Designing a minibinder for the Reyvirus minor tail protein

A tryptophan is the most distinctive residue of this site on the Reyvirus minor tail protein. It sits on a mostly helical surface where aliphatic side chains mix with charged ones. The binder is a helical miniprotein of 91 residues. Every structure and binding effect described here, however plausible, comes from computation and has not been measured.

Target sequence: MTDRERLERRVGWALHGIRQSWGWEDSARQVMEALDDLFPEKMEAAAKIANLQAELNSMQHQYQSMKLQLLNRIARDERRRNADN

Starting binder: SKEEAEKRLFDAAVTTMIILYQLPGVSREAIIKLIGVLHKVLEGEIKSADDFKKEMEKVVKEYNLSEDAKKKVDEQAEKFAKHIEAVAAAS

The predicted pose of the binder on its target:
Amino acid sequence: MTDRERLERRVGWALHGIRQSWGWEDSARQVMEALDDLFPEKMEAAAKIANLQAELNSMQHQYQSMKLQLLNRIARDERRRNADN
Amino acid sequence: SKEEAEKRLFDAAVTTMIILYQLPGVSREAIIKLIGVLHKVLEGEIKSADDFKKEMEKVVKEYNLSEDAKKKVDEQAEKFAKHIEAVAAAS
Repeated sequence: MTDRERLERRVGWALHGIRQSWGWEDSARQVMEALDDLFPEKMEAAAKIANLQAELNSMQHQYQSMKLQLLNRIARDERRRNADN
Repeated sequence: SKEEAEKRLFDAAVTTMIILYQLPGVSREAIIKLIGVLHKVLEGEIKSADDFKKEMEKVVKEYNLSEDAKKKVDEQAEKFAKHIEAVAAAS
């Protein structure tokens, strides 16, 4: 059985789901699952993008934390200099 | 002939789903909605090519697809609409 024939059968099952009790959105998600199985490289790429986005968010958090620490130290040093005068 | 036109419509829908699934820069939810419009045609809720194109355009606008993605969706919608017309003519 070819990959196309397998997808065709899954689409047919999704259509029967609509007619029985599924909403069209749930049936489209069934087809999406079948397409995910046929294109595993797309799922792998999506996972890599999600990981990179999480890493970027983490780095941005670290940058903002370090920036705040630096600003607080500068402010404290300014207060010390002003107090000595 | 109607049976043949309906089989060609189904085959075209599967081909269209494969193409839409692979569109770059289109969110998963947008692809689900586009596939849903194709399902509405296959199950008989949408019977005219014009109504089909209108429903596809609504998804394109709702998800603010890029000009490149919009162009590809419109191209696929035009090709698929010809199959809808063939079924209507055979009925």

Initially, the binder's first helix runs from target R4 past V11 to F39, while its second crosses target W24, A28 and M32. Each step edits the incumbent, the best design so far, and is compared with it. Edits always refer to the binder, and target residues are identified as such.

Step 1. F10Y+I18V+Q22P alters the first helix, where F10 touches target E8, V11 and L15, I18 meets target L7 and F39, and Q22 also reaches target F39. This variant is predicted to bind far less tightly than the incumbent. No reliable pose emerges. Proline could disrupt the helix, but the edits cannot be judged separately.

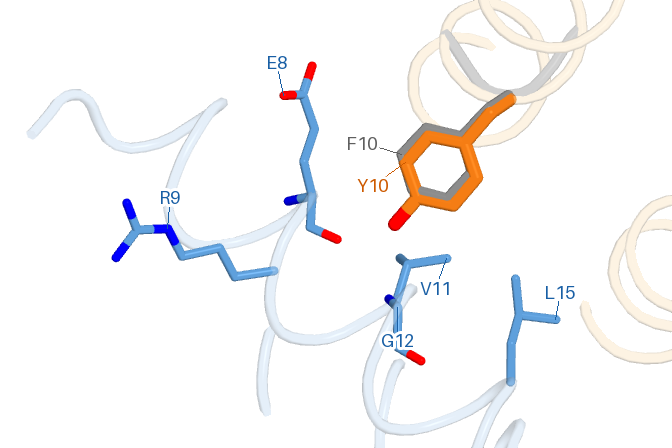
F10Y laid onto the earlier pose near target E8, V11 and L15, with the old side chain gray, the new one orange and target residues blue. Throughout, dashed lines are the polar contacts of just the one model drawn; only those that persist from model to model count as bonds in the text.

Step 2. In Y21D+G36A+K40P, the outgoing Y21 lies against target M32, L35, F39 and K42 and hydrogen-bonds to target D36. On the second helix, G36 grazes target W24 and A28, and K40 rests on that tryptophan. The predicted effect is a sharp reduction in binding, and the variant cannot be placed with confidence. Both a lost aromatic ring and a proline within a helix are plausible causes.

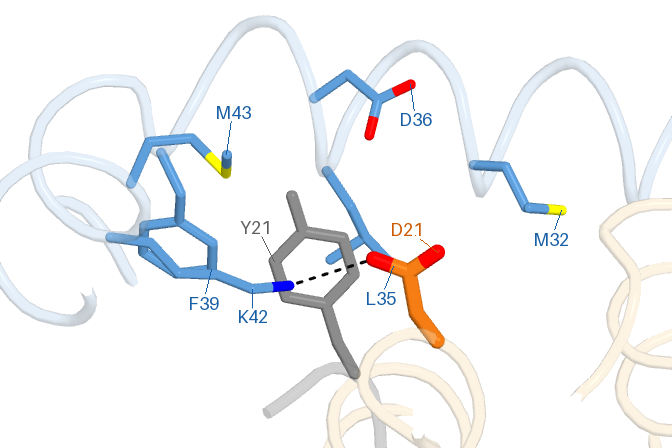
Y21D beside target M32, L35, D36, F39 and K42.

Step 3. V14G+E29D+H39N replaces a valine touching target R4, L7 and E8, a glutamate paired with target R29 but close to target E25, and a histidine against target I18 and S27. The computed affinity trails the incumbent's by a wide margin, and the pose is uncertain. Every edit shortens a side chain, and glycine may also loosen the first helix.

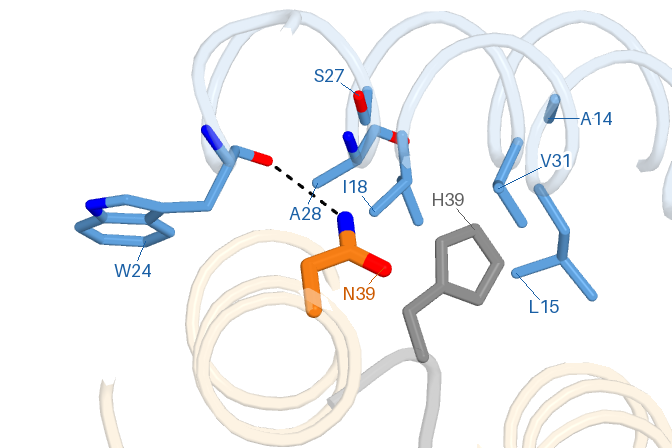
H39N among target L15, I18, W24 and S27.

Step 4. Y21E+I31E changes the tyrosine beside target L35, D36 and F39, along with I31, which shares its contact with target M32. Under these edits, the interface is expected to become much weaker. There is no dependable pose to inspect, but carboxylates would probably suit this oily patch and its neighboring aspartate poorly.

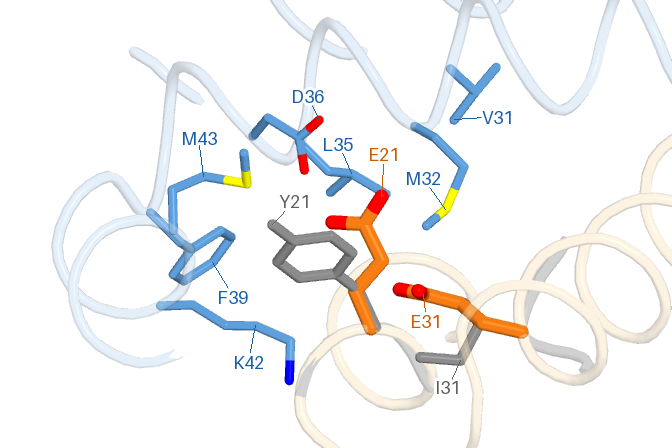
Y21E+I31E laid onto the earlier pose near target M32, L35, D36 and F39.

Step 5. Q22M+R28K involves Q22, beside target F39, and R28, which lies along target M32 and forms a salt bridge with target D36. The predicted result is a severe impairment of binding, with no trustworthy pose. Lysine keeps the charge but may not reproduce arginine's reach or hydrogen bonding, although the methionine could also be responsible.

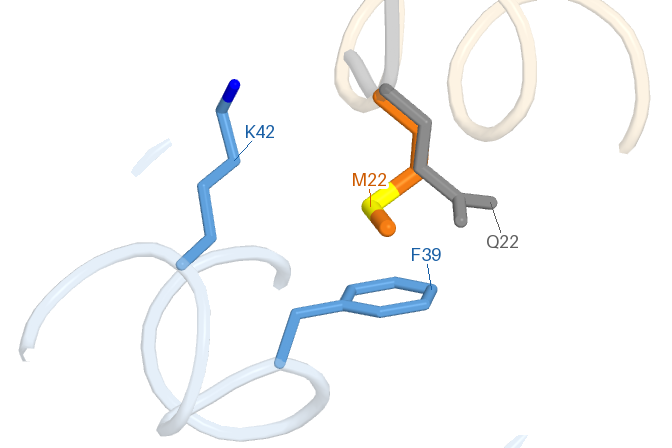
Q22M laid onto the earlier pose beside target F39 and K42.

Step 6. I35T+L42K+E43Q falls on the second helix, where I35 touches target A28, V31 and M32, L42 touches target L15, and E43 touches target I18. Predicted affinity is greatly diminished, and the binding geometry is unresolved. Adding polar groups against this hydrocarbon surface may be costly. The starting design remains the incumbent.

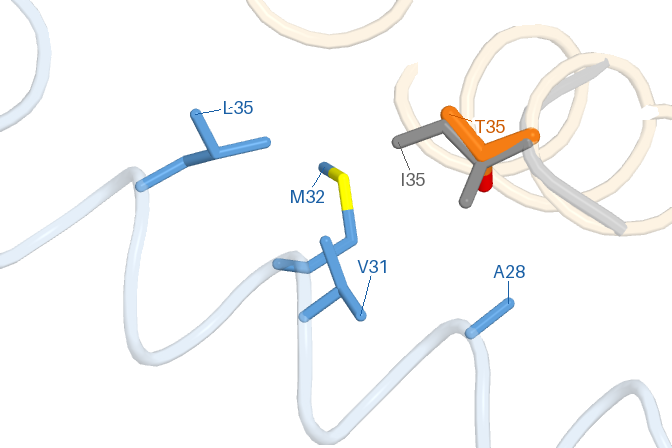
I35T laid onto the earlier pose near target A28, V31 and M32.

Step 7. H39L+E43I+K61E replaces H39 and E43, both against target I18, with H39 also at target S27. K61, on the third helix, has no lasting target contact. This variant is predicted to bind more tightly, and it becomes the incumbent. L39 now touches target L15, I18, S27 and A28, and I43 reaches target L15, R19 and W24, while E61 stays off the interface. Covering nonpolar surface with nonpolar side chains is the likely benefit, though no edit is isolated.

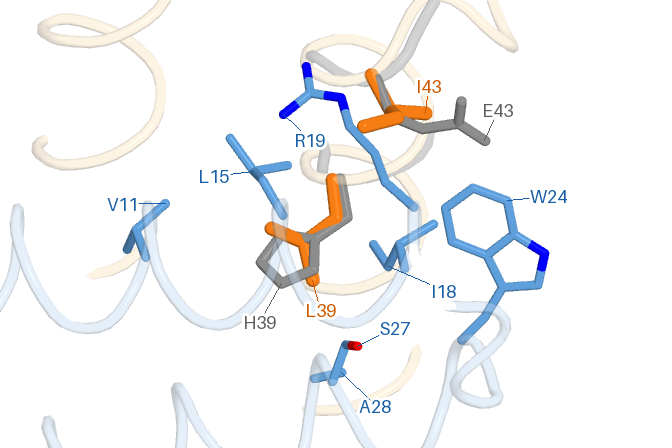
H39L+E43I among target L15, I18, R19, W24, S27 and A28.

Step 8. V14I+L42Y+I43L changes V14, against target R4, L7 and E8, L42, against target L15, and I43, against target L15, R19 and W24. In the model, this does essentially nothing to binding, and the incumbent stands. I14 adds target V11, Y42 keeps target L15, and L43 trades target R19 for I18. These positions seem to allow some variation in shape, unless gains and losses cancel.

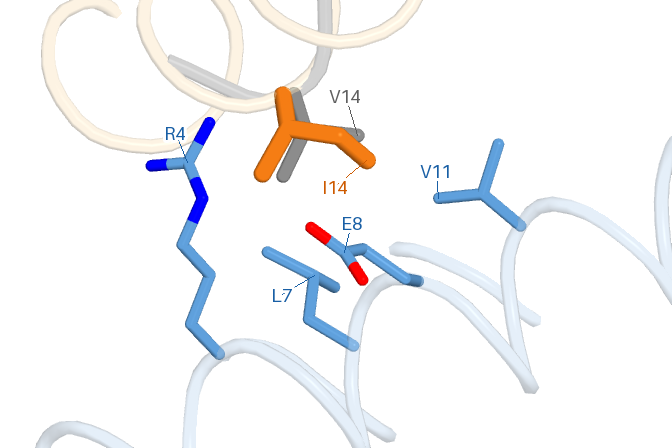
V14I beside target R4, L7, E8 and V11.

Step 9. K40L+F52Y swaps the lysine on target W24 and a third-helix phenylalanine with no persistent target contact. The predicted affinity exceeds the incumbent's, so both edits carry forward. L40 stays on target W24, Y52 remains away from the target, and binder L39 picks up target V31. The contacts hardly explain the gain, which could come from a subtle shift of the helices.

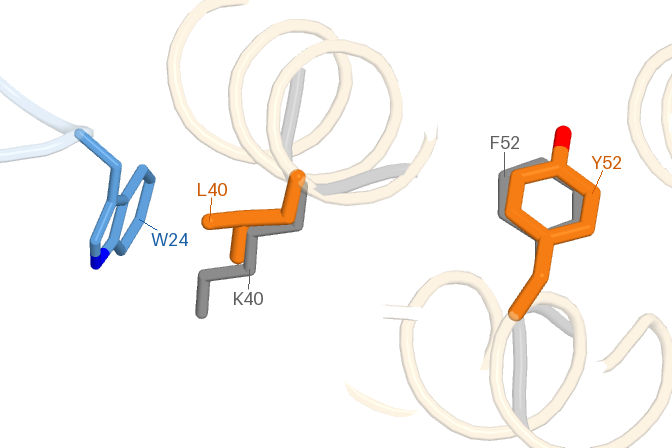
K40L+F52Y, shown with target W24.

Step 10. Q22W is a single edit to a first-helix residue whose only partner is target F39. The interface is expected to become stronger, and the variant takes over as incumbent. W22 reaches target E41 and K42 as well as F39, and neighboring binder Y21 gains contact with target D36 and a backbone hydrogen bond to target K42. The gain belongs to this edit, though it may reflect better seating of the helix end as much as the ring itself.

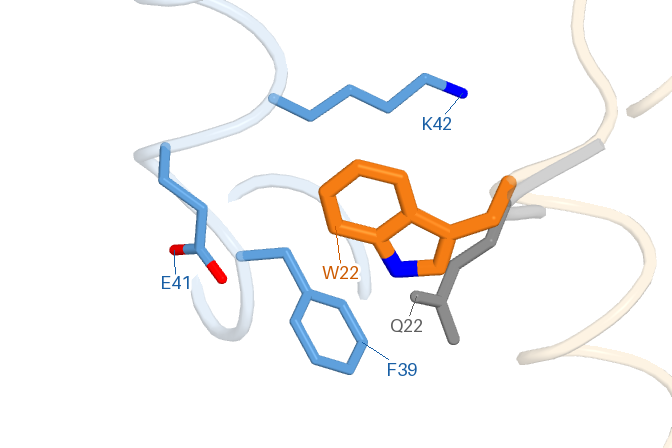
Q22W beside target F39, E41 and K42.

Step 11. R28S+I32R+L39N replaces the arginine paired with target D36, an isoleucine over target A28, R29 and M32, and the leucine among target L15, I18, S27, A28 and V31. A large impairment of binding is expected. S28 loses the salt bridge and only brushes target M32. R32 keeps the old contacts, but binder E29 loses its bridge to target R29. N39 hydrogen-bonds to target S27 and otherwise holds only target L15. That bond probably cannot repay the lost burial and charge pairing.

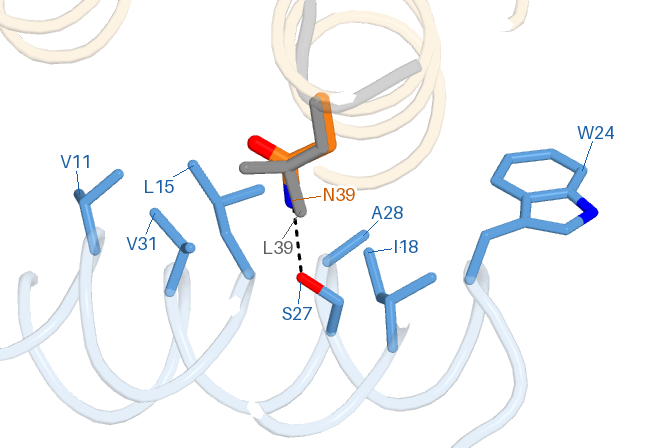
L39N among target L15, I18, S27, A28 and V31.

Step 12. I35V+G36V+L40K edits I35, against target A28 and V31, G36, which skims target W24 and A28, and L40, on target W24. Computed affinity is improved, making this the incumbent. V35 and K40 keep their predecessors' partners, V36 settles against target W24 and E25, and binder L39 and I43 also gain contact with target W24. Filling the space beside the tryptophan is a plausible reason, though the edits act together. Leucine at 40 appears dispensable.

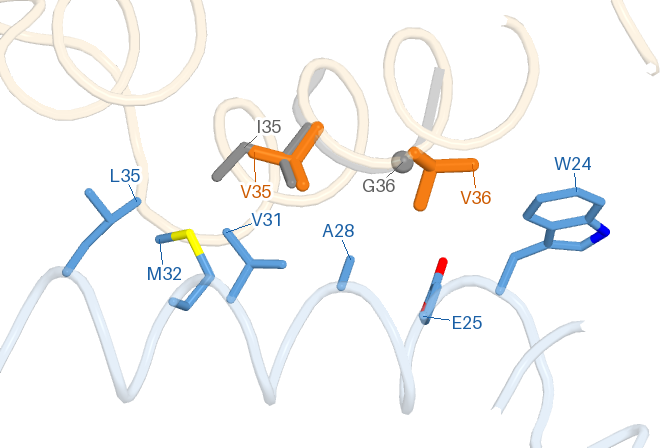
I35V+G36V near target W24, E25, A28 and V31.

Step 13. F10Y+M17A+L42F changes F10, on target E8 and V11, M17, also on target V11, and L42, on target L15. This variant is predicted to bind much less tightly than the incumbent. Y10 and F42 keep the same partners, but A17 leaves target V11 and only grazes target L35, while binder L39 loses target L15. A gap left by the methionine could contribute, as could the new hydroxyl.

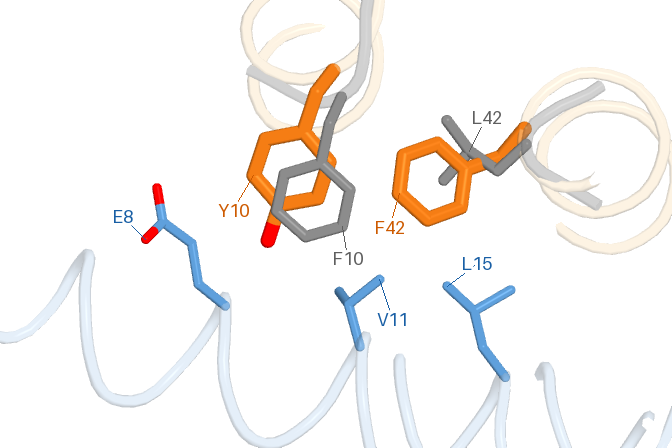
F10Y+L42F beside target E8, V11 and L15.

Step 14. D11L+L39R+E45A starts from D11, which has a backbone hydrogen bond to target R4 but sits near the like charge of target E8. L39 is enclosed by target A14, L15, I18, W24, S27 and A28, and E45, in a loop, touches target W24. The modelled effect is a steep drop in binding, without a credible pose. Forcing a long, charged arginine into the leucine's pocket is the likeliest cause.

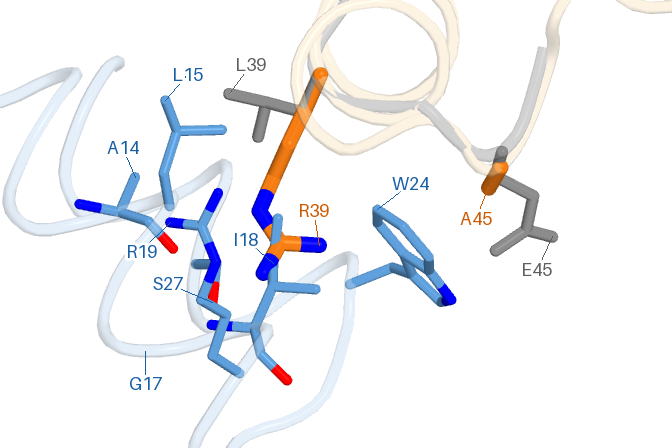
L39R+E45A laid onto the earlier pose near target A14, L15, I18, W24 and S27.

Step 15. I18V+K33Q+L42N replaces I18, against target L7 and F39, K33, in a salt bridge with target E25, and L42, on target L15. The predicted affinity roughly equals that of the incumbent, which stays. V18 keeps only target F39, Q33 hydrogen-bonds to target E25, and N42 still touches target L15, as binder F10 now does too. These positions appear forgiving, making I18V a less likely culprit in step 1.

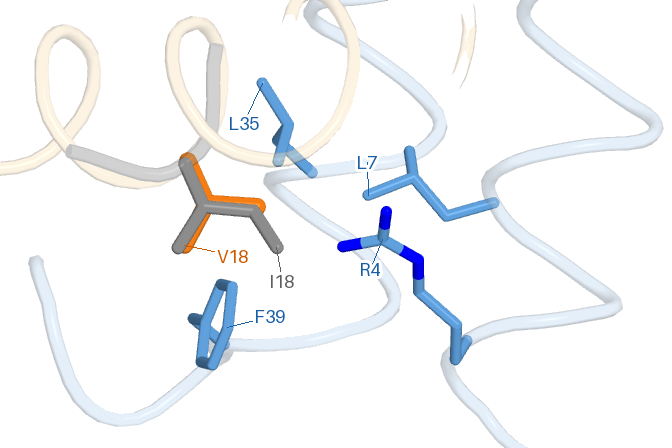
I18V near target L7, L35 and F39.

Step 16. Y21E+L39E+E45S changes the tyrosine spanning target M32, L35, D36, F39 and K42, the leucine between target L15 and W24, and the loop glutamate on target W24. The interface is expected to become far weaker. E21 forms a salt bridge with target K42 but loses target F39 and brings like charge near target D36. E39 hydrogen-bonds to target S27 and the backbone of A28, and S45 scarcely reaches target W24. The new polar bonds probably fail to cover the cost of stripping water from the carboxylates.

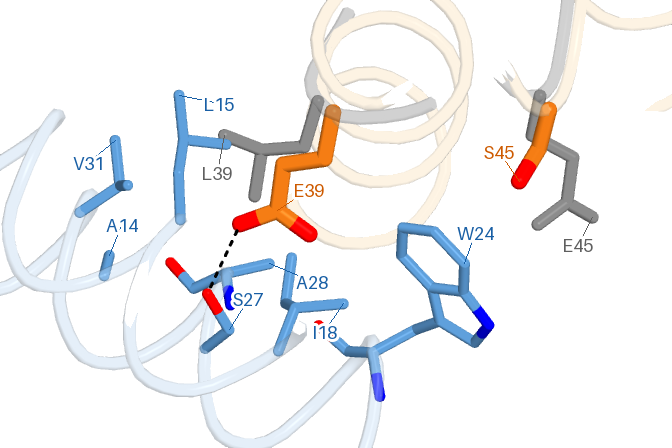
L39E+E45S near target L15, I18, W24, S27 and A28.

Step 17. F10Y+K33E+I43V alters F10, on target E8 and V11, K33, paired with target E25, and I43, against target L15, I18, R19 and W24. The prediction is a major impairment of binding. Y10 adds hydrogen bonds to the target backbone at E8 and G12, E33 faces target E25 with like charge, and V43 loses target I18 and R19. Since glutamine was tolerated at 33, repulsion seems a better explanation than the missing bridge, though the other edits may contribute.

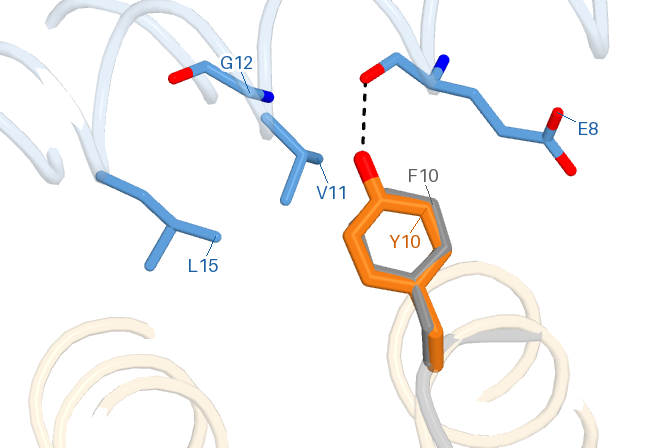
F10Y beside target E8, V11, G12 and L15.

Step 18. W22D exchanges only the tryptophan lying against target F39, E41 and K42. Modelled affinity is about retained, and the incumbent is unchanged. D22 touches just target F39, and binder L39 slips from target L15 and S27. The contacts do not explain why so little changes, but the result cautions against attributing step 10 simply to ring size.

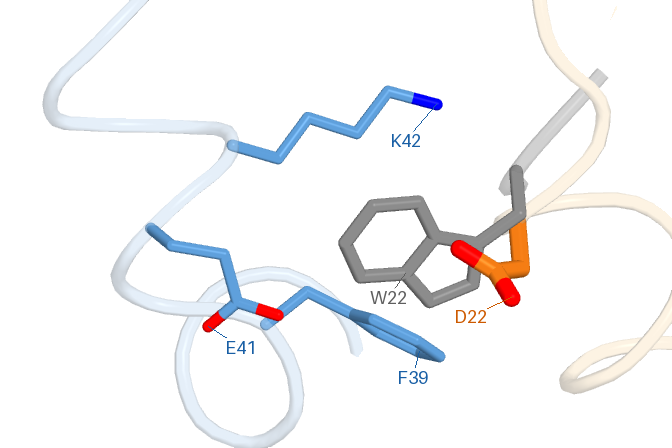
W22D beside target F39, E41 and K42.

Step 19. F10Y+V36F changes F10, on target E8 and V11, and V36, against target W24 and E25. This variant is expected to bind far less tightly than the incumbent. Y10 again hydrogen-bonds to the target backbone and also touches target L15. F36 keeps only target W24, which binder L39 loses, suggesting crowding. Every variant carrying F10Y fares badly, but it never appears alone, so its share is uncertain.

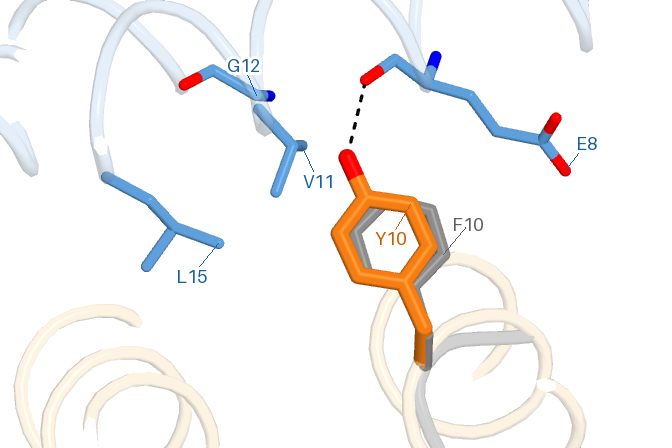
F10Y near target E8, V11, G12 and L15.

The best design overall comes from step 12. It carries Q22W+I35V+G36V+H39L+E43I+F52Y+K61E, has a confidently modelled interface, and is predicted to bind far better than the starting design.

Final binder: SKEEAEKRLFDAAVTTMIILYWLPGVSREAIIKLVVVLLKVLIGEIKSADDYKKEMEKVVEEYNLSEDAKKKVDEQAEKFAKHIEAVAAAS

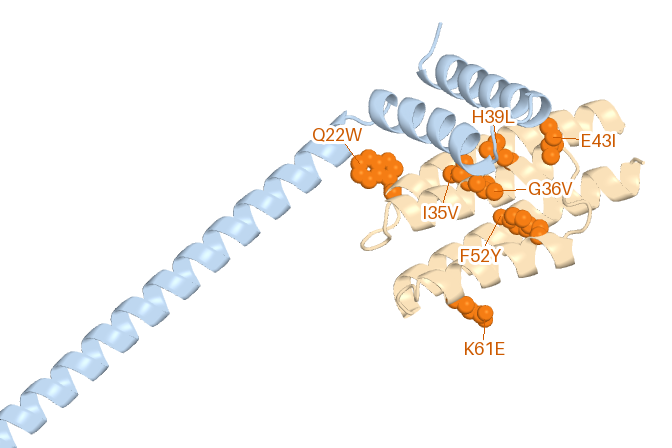
The final complex, with the target pale blue, the binder pale orange and side chains that differ from the start as orange spheres.

For this target, the predictions favor aliphatic side chains around its L15, I18, W24 and A28. On the binder, that means leucine at 39, isoleucine or leucine at 43, and compact valines at 35 and 36. At the patch formed by target M32, L35 and F39, they favor keeping binder Y21 and R28, which combine nonpolar contact with polar bonds to target D36, supported by I31 and I32. Along target L7 and V11, they favor retaining F10, M17 and a branched hydrophobic residue at 14. Binder position 22 accepts aspartate as well as tryptophan, and 18, 40 and 42 also allow some latitude.

The changes to avoid, inferred from combined edits, are polar or charged residues at 39, acids at 21 or facing target E25, a bulky ring at 36, tyrosine at 10, and proline within the binding helices. Across these models, a new hydrogen bond or salt bridge is a poor trade for well-fitted hydrophobic contact.